Side-chain choices for a minibinder against an Aha1-like C-terminal domain

A tryptophan on one of the target's helices marked this site, surrounded by other hydrophobic residues and bordered by loops rich in glycine, serine and aspartate. The target was the Activator of Hsp90 ATPase homologue 1/2-like C-terminal domain-containing protein, and the binder was a 74-residue helical miniprotein. All structures and outcomes here were predicted by modelling, and none was checked by experiment.

Target sequence: MAEKTPLHFVFYIAAPPERVWEGFVSAESNRILFMGAELEVDLKPGGSMNWVGPGADGKRVTYVRGEVLQSEPPKRLQYTFALGSSSKISRVTVELVPETEATRVSVTHDQWAEDDDAYASSADGWPRILSRLKTLIETGKTFKPH

Starting binder: GLEDITVAELREIKEAYATNKEFNPEELLELARVVNRKDGEEREEMVEILNQILALKFFFFDPSFLLRLYARQQ

Here is the predicted structure of the unmutated complex.
Amino acid sequence: MAEKTPLHFVFYIAAPPERVWEGFVSAESNRILFMGAELEVDLKPGGSMNWVGPGADGKRVTYVRGEVLQSEPPKRLQYTFALGSSSKISRVTVELVPETEATRVSVTHDQWAEDDDAYASSADGWPRILSRLKTLIETGKTFKPH
Amino acid sequence: GLEDITVAELREIKEAYATNKEFNPEELLELARVVNRKDGEEREEMVEILNQILALKFFFFDPSFLLRLYARQQ
Repeated sequence: MAEKTPLHFVFYIAAPPERVWEGFVSAESNRILFMGAELEVDLKPGGSMNWVGPGADGKRVTYVRGEVLQSEPPKRLQYTFALGSSSKISRVTVELVPETEATRVSVTHDQWAEDDDAYASSADGWPRILSRLKTLIETGKTFKPH
Repeated sequence: GLEDITVAELREIKEAYATNKEFNPEELLELARVVNRKDGEEREEMVEILNQILALKFFFFDPSFLLRLYARQQ
């Protein structure tokens, strides 16, 4: 029985950590990056963190549900992650470390249930979305997800 | 074609996306059109499955795709 390996990504954005933080948590950035979904978040421990948008029939759907575990702006955000209808919960940790001309960004997505349907798409999706975020922050616009 | 899709076939498509089938917006848009022409419990079940597919591909959407889904429902 294979345990799912944590997903871990490290990269660098040419911006101060406060701007990078806004990229991860603002409604505008999330709308650009994630299916036109709005991030609805209460950035304190125990607060909700939900990506919400129209579903296939136009009715409101929560695509990703989360709970904030830690919030230390602009350094560290940790939250739980579940696909909207799923009982399978994983954990995302974002860490921002300032450097002279960039912010070092670490994203770790771990604590996967063995049969979590989100694992494969997250493994493929994180590099794409994080590249689009870096481009958005550094240039003011970003490329299409496909 | 997709006009005759069953709930079982739509679940098979969802399972393909769960094992990392490449995002295909034209297919998903056509599925949305077909599903929204169904009625009753079948339609409700298919809408839920399709919403699960959209959630699986959360990292891959172009926002304009969602606008096309809305336009088709008016």

The binder's third helix placed F58, F59 and F60 against the surface around that tryptophan, target W126. Each variant was compared with the template, meaning the best design up to that point.

F61M had a neutral predicted effect. In the loop after helix 3, phenylalanine had rested on target M35. Methionine, also hydrophobic, kept that contact and reached target Y63, but the starting design remained the template.

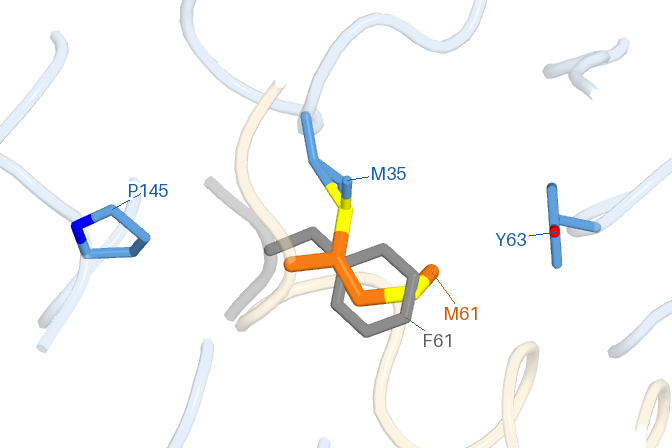
Binder F61M near target M35, Y63 and P145, with the old side chain in gray, the new one in orange and target residues in blue. Only one of the repeated predictions is pictured each time, with dashes for its possible hydrogen bonds; some don't hold up in repeat predictions, and the text doesn't count them.

A71E left predicted affinity about the same. Neither side chain made a lasting contact with the target from this helix 4 position, so the new charge had no obvious partner.

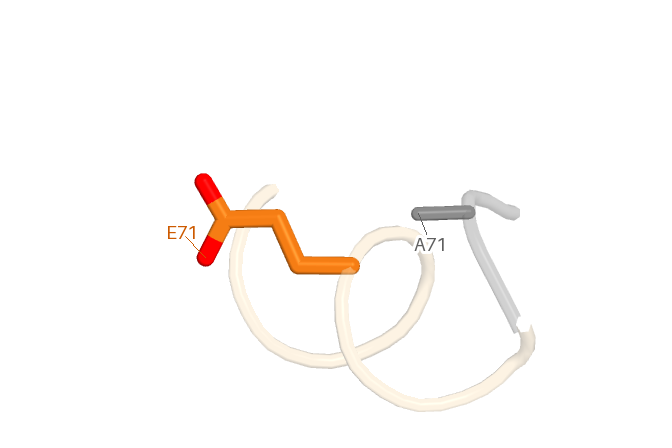
Binder A71E, with no target residue close enough to be drawn.

F59Y was neither favored nor disfavored by the calculation. Phenylalanine had sat among target F34, F81, S122, G125, W126 and I129. Tyrosine gave up F34, touched S121 and hydrogen-bonded to S122. That bond may only have repaid the cost of putting a hydroxyl in a largely nonpolar pocket.

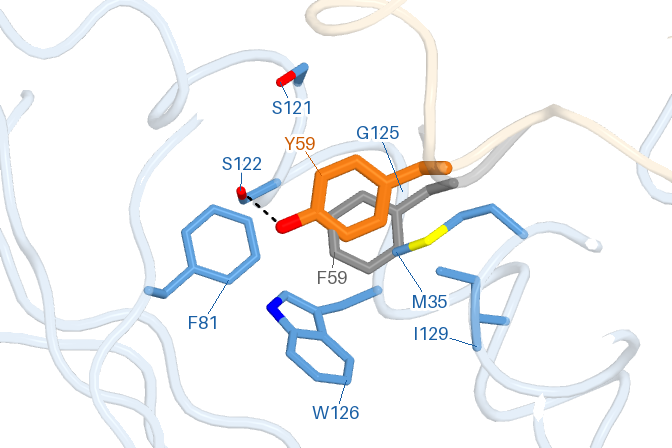
Binder F59Y among target M35, F81, S121, S122, G125, W126 and I129.

L56I together with F59M raised predicted affinity, and this variant became the template. Isoleucine kept the packing on target D117 and the backbone hydrogen bond to S121, but lost L83. Methionine stayed against target S122, G125, W126 and I129 while leaving F34 and F81. A flexible side chain might fit this pocket more easily, but the shrinking contacts did not explain the gain, and neither substitution could be credited alone.

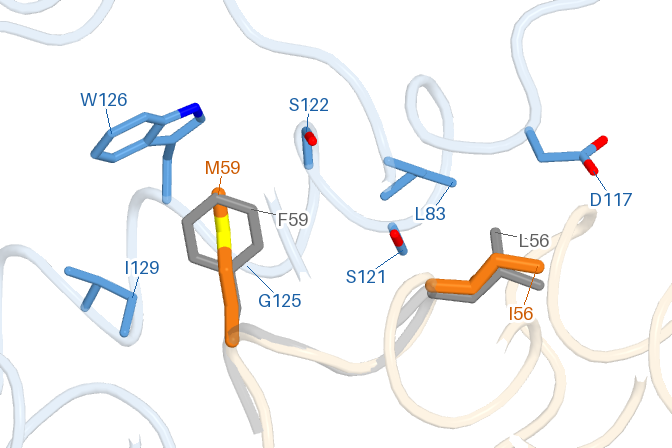
Binder L56I and F59M with target L83, D117, S121, S122, G125, W126 and I129.

N20S made little difference to predicted affinity. This loop asparagine had touched target A120, and the shorter serine lost the contact, suggesting that it contributed little.

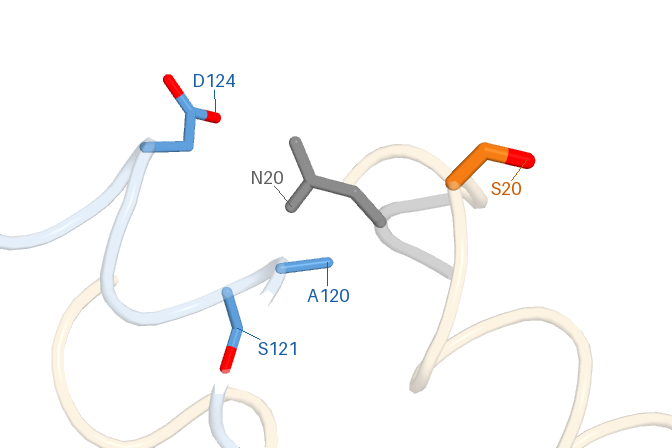
Binder N20S near target A120, S121 and D124.

The pair N20V and L66Q was also neutral in the calculation. Valine, like serine, lost target A120. On helix 4, leucine had lain against target M35 and G36, whereas glutamine touched G36 and P54. This edge of the interface appeared to accept a polar side chain, at least in this combination.

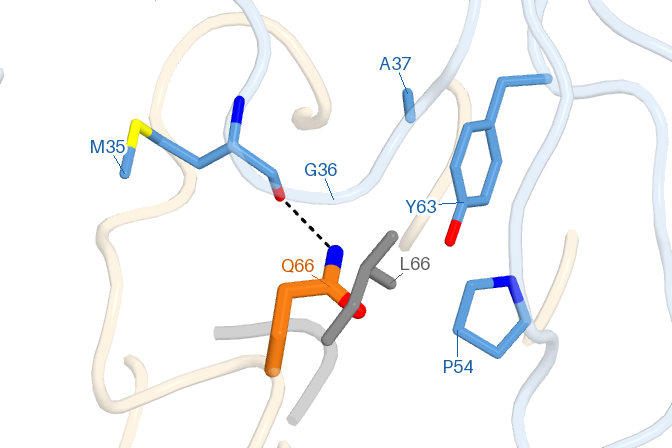
Binder L66Q beside target M35, G36, A37, P54 and Y63.

Q52H was favored by the calculation and was carried into the template. Glutamine, on helix 3, had only grazed target S85. Histidine packed against target L83 and hydrogen-bonded to D117. Its ring offers both a flat face and polar nitrogens, which plausibly suited a spot where a leucine lies near a carboxylate.

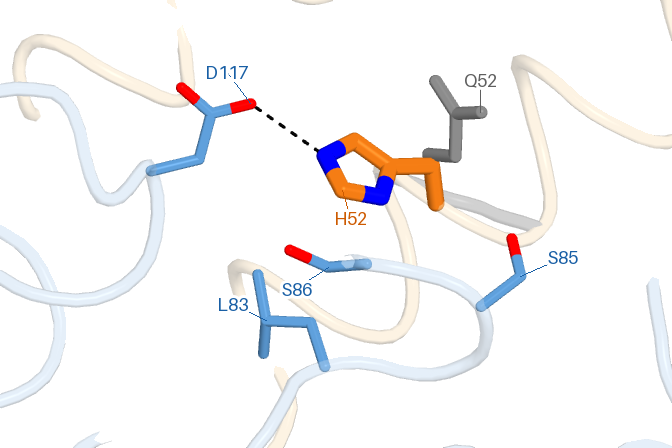
Binder Q52H with target L83, S85, S86 and D117.

With N36H, predicted affinity was essentially unchanged. The helix 2 asparagine had hydrogen-bonded to the backbone of target A56 and touched D57. Histidine kept neither interaction, so these seemed dispensable.

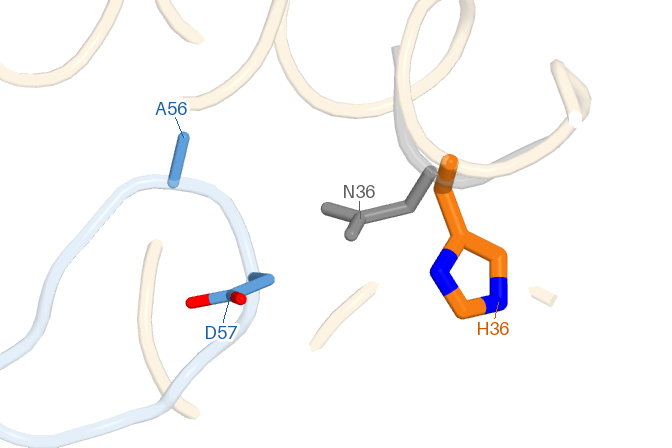
Binder N36H beside target A56 and D57.

L66A had no clear predicted effect. Leucine now covered target G36, A37 and P54, while alanine reached only G36. As with glutamine, the result suggested that a large hydrophobic group was optional here.

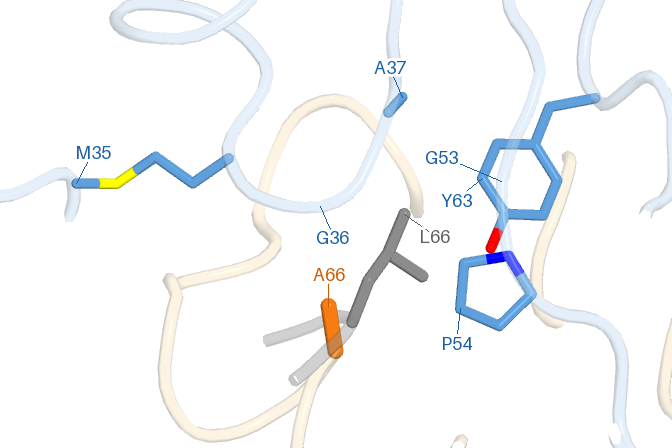
Binder L66A near target M35, G36, A37, G53, P54 and Y63.

F23Q came out neutral as well. The loop phenylalanine had leaned on the target's C-terminal H146. Glutamine preserved that contact and added a hydrogen bond to it, with no net benefit in the model.

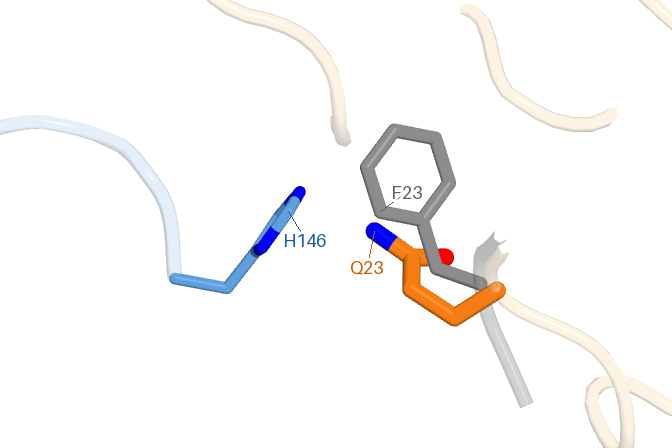
Binder F23Q next to target H146.

F61V lowered predicted affinity and was not kept. Valine still touched target M35, as phenylalanine had, but binder L66 lost its contact with target A37. A short, beta-branched residue may have filled the space less well or supported the neighboring helix poorly.

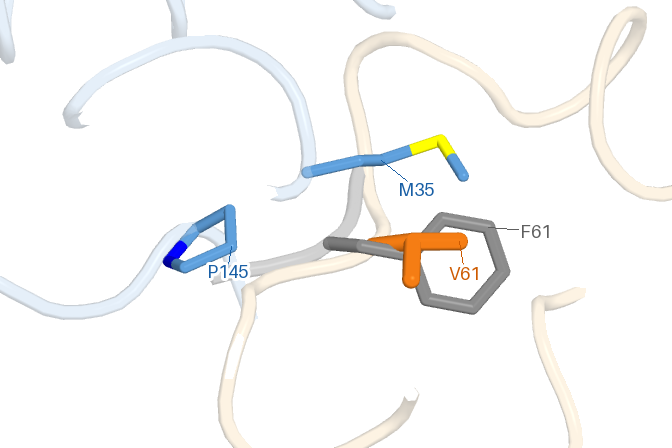
Binder F61V near target M35 and P145.

For Q73F the predicted effect was positive, and the substitution joined the template. Near the end of helix 4, glutamine had hydrogen-bonded to the backbone of target A56 and touched D57 and G58. Phenylalanine gave up the bond and lay across all of that stretch. A loop with such small side chains leaves its backbone accessible, and covering it with a flat ring was probably worth more than an exposed hydrogen bond.

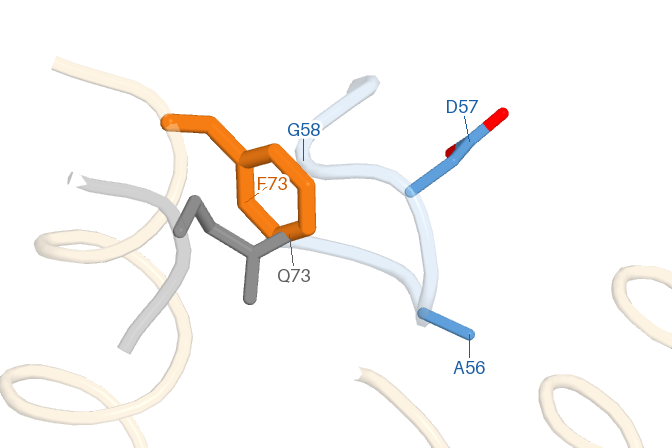
Binder Q73F against target A56, D57 and G58.

F23A left predicted affinity about where it was. Alanine no longer reached target H146, and packing shifted modestly elsewhere. Together with the glutamine variant, this suggested that position 23 carried little of the interface.

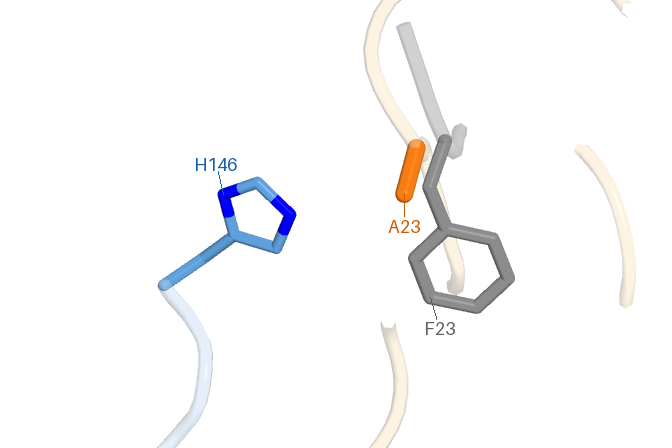
Binder F23A near target H146.

F60R was disfavored by the calculation. Phenylalanine had spanned target S121, D124, G125, R128 and H146, with a backbone hydrogen bond to H146. Arginine formed a salt bridge with target D124, but brought its positive charge close to R128 and lost the other contacts. Binder K14 also lost its salt bridge to target D117. Repulsion and poorer coverage of the target helix likely outweighed the new ion pair.

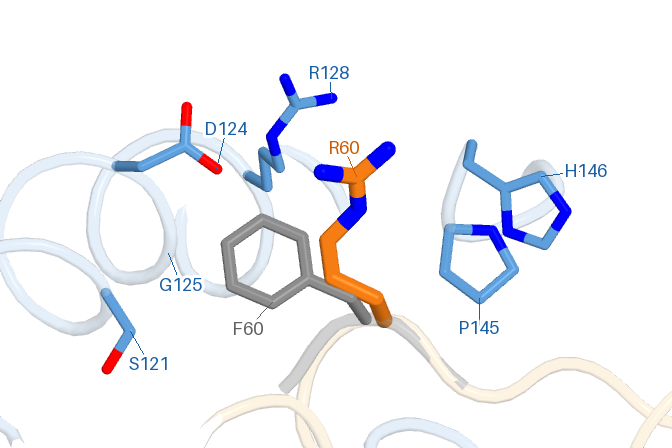
Binder F60R with target S121, D124, G125, R128, P145 and H146.

H52Q combined with R72L had a neutral predicted effect, so the template kept H52 and R72. Histidine had packed on target L83 and hydrogen-bonded to S85 and D117, while glutamine again only brushed S85. Neither residue at binder position 72 engaged the target consistently. Given the earlier gain from histidine, a loss might have been expected. A new hydrogen bond from binder E48 to target S85, or an indirect effect of R72L, could have compensated, but the variant did not separate these possibilities.

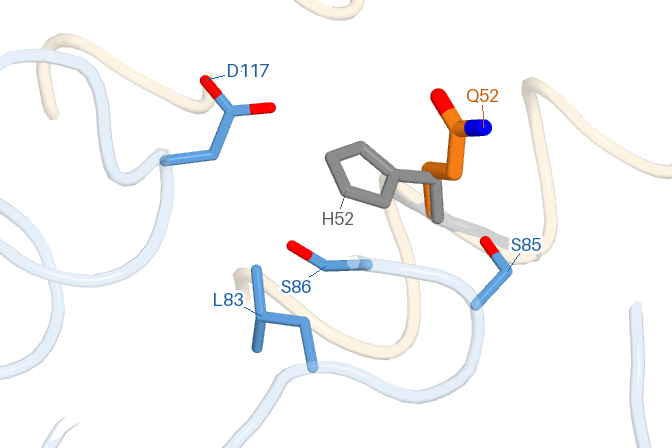
Binder H52Q with target L83, S85, S86 and D117.

F61M, tried on the updated template, gave lower predicted affinity. Phenylalanine now touched both target M35 and Y63, and methionine kept only Y63. Binder L66 also lost target A37 and P54, and binder L69 lost P54. Since the same substitution had been neutral in the starting design, the value of the ring apparently depended on the surrounding packing.

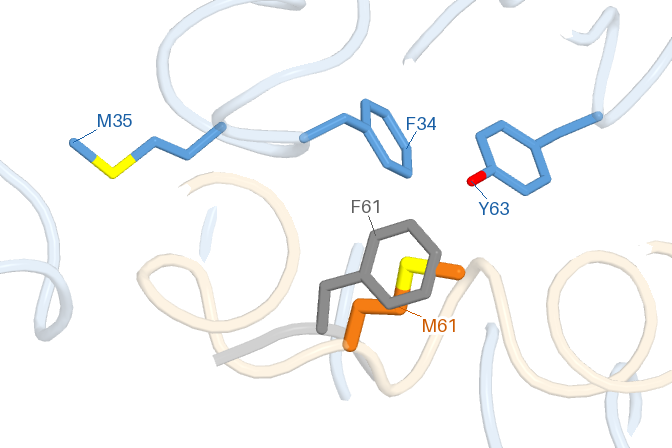
Binder F61M near target F34, M35 and Y63.

The predicted effect of P63F was negative. This loop proline had touched target M35 and K144. Phenylalanine instead packed on target G36, P54 and Y63 and made a backbone-to-backbone hydrogen bond with M35. Meanwhile, binder F60 lost its contact with target S121 and its bond to H146, and the salt bridge from binder K14 to target D117 disappeared. Replacing a rigid proline with a bulky ring may have shifted the binder at the expense of existing interactions.

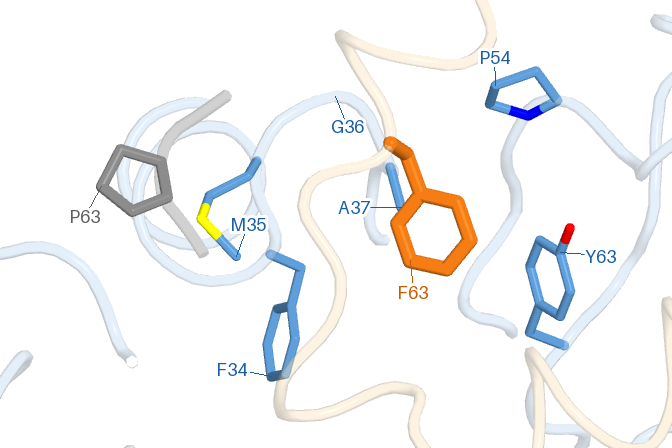
Binder P63F, with the old binder laid onto the new pose, near target F34, M35, G36, A37, P54 and Y63.

The best design overall carried Q52H, L56I, F59M and Q73F. The calculation favored it over the starting design by a large margin, and its interface was predicted with confidence.

Final binder: GLEDITVAELREIKEAYATNKEFNPEELLELARVVNRKDGEEREEMVEILNHILAIKFMFFDPSFLLRLYARFQ

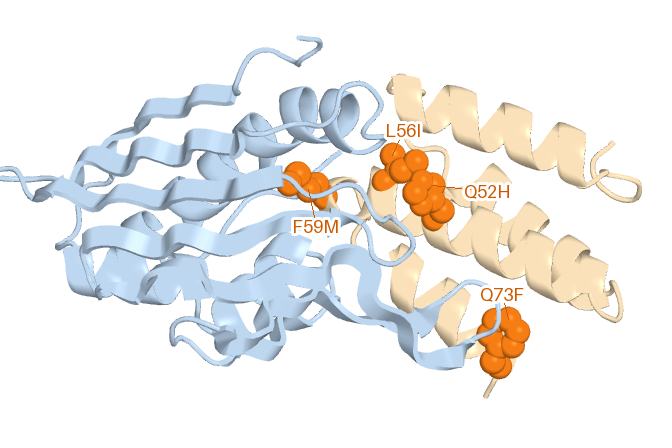
The final complex, with the target in pale blue, the binder in pale orange and the side chains that differ from the start as orange spheres.

For this target, the predictions favored a hydrophobic center on binder helix 3. F58, never varied, lay against target F34, W51, Y63 and V64. Methionine at binder position 59 met target W126 and I129, and was favored in combination with isoleucine at 56. Phenylalanine suited binder position 60, over target G125, and position 61, beside target M35 and Y63. At the edges, the calculation preferred phenylalanine at 73 over the target's A56–G58 loop and, less certainly, histidine at 52 between target L83 and D117.

Binder positions 20, 23, 36, 66 and 71 tolerated the substitutions tried, and new side-chain hydrogen bonds at 23 or 59 brought no predicted gain. The predictions argued against arginine at 60 beside target R128, valine or methionine at 61 once the surrounding packing had changed, and a bulky ring in place of the binder's proline at 63.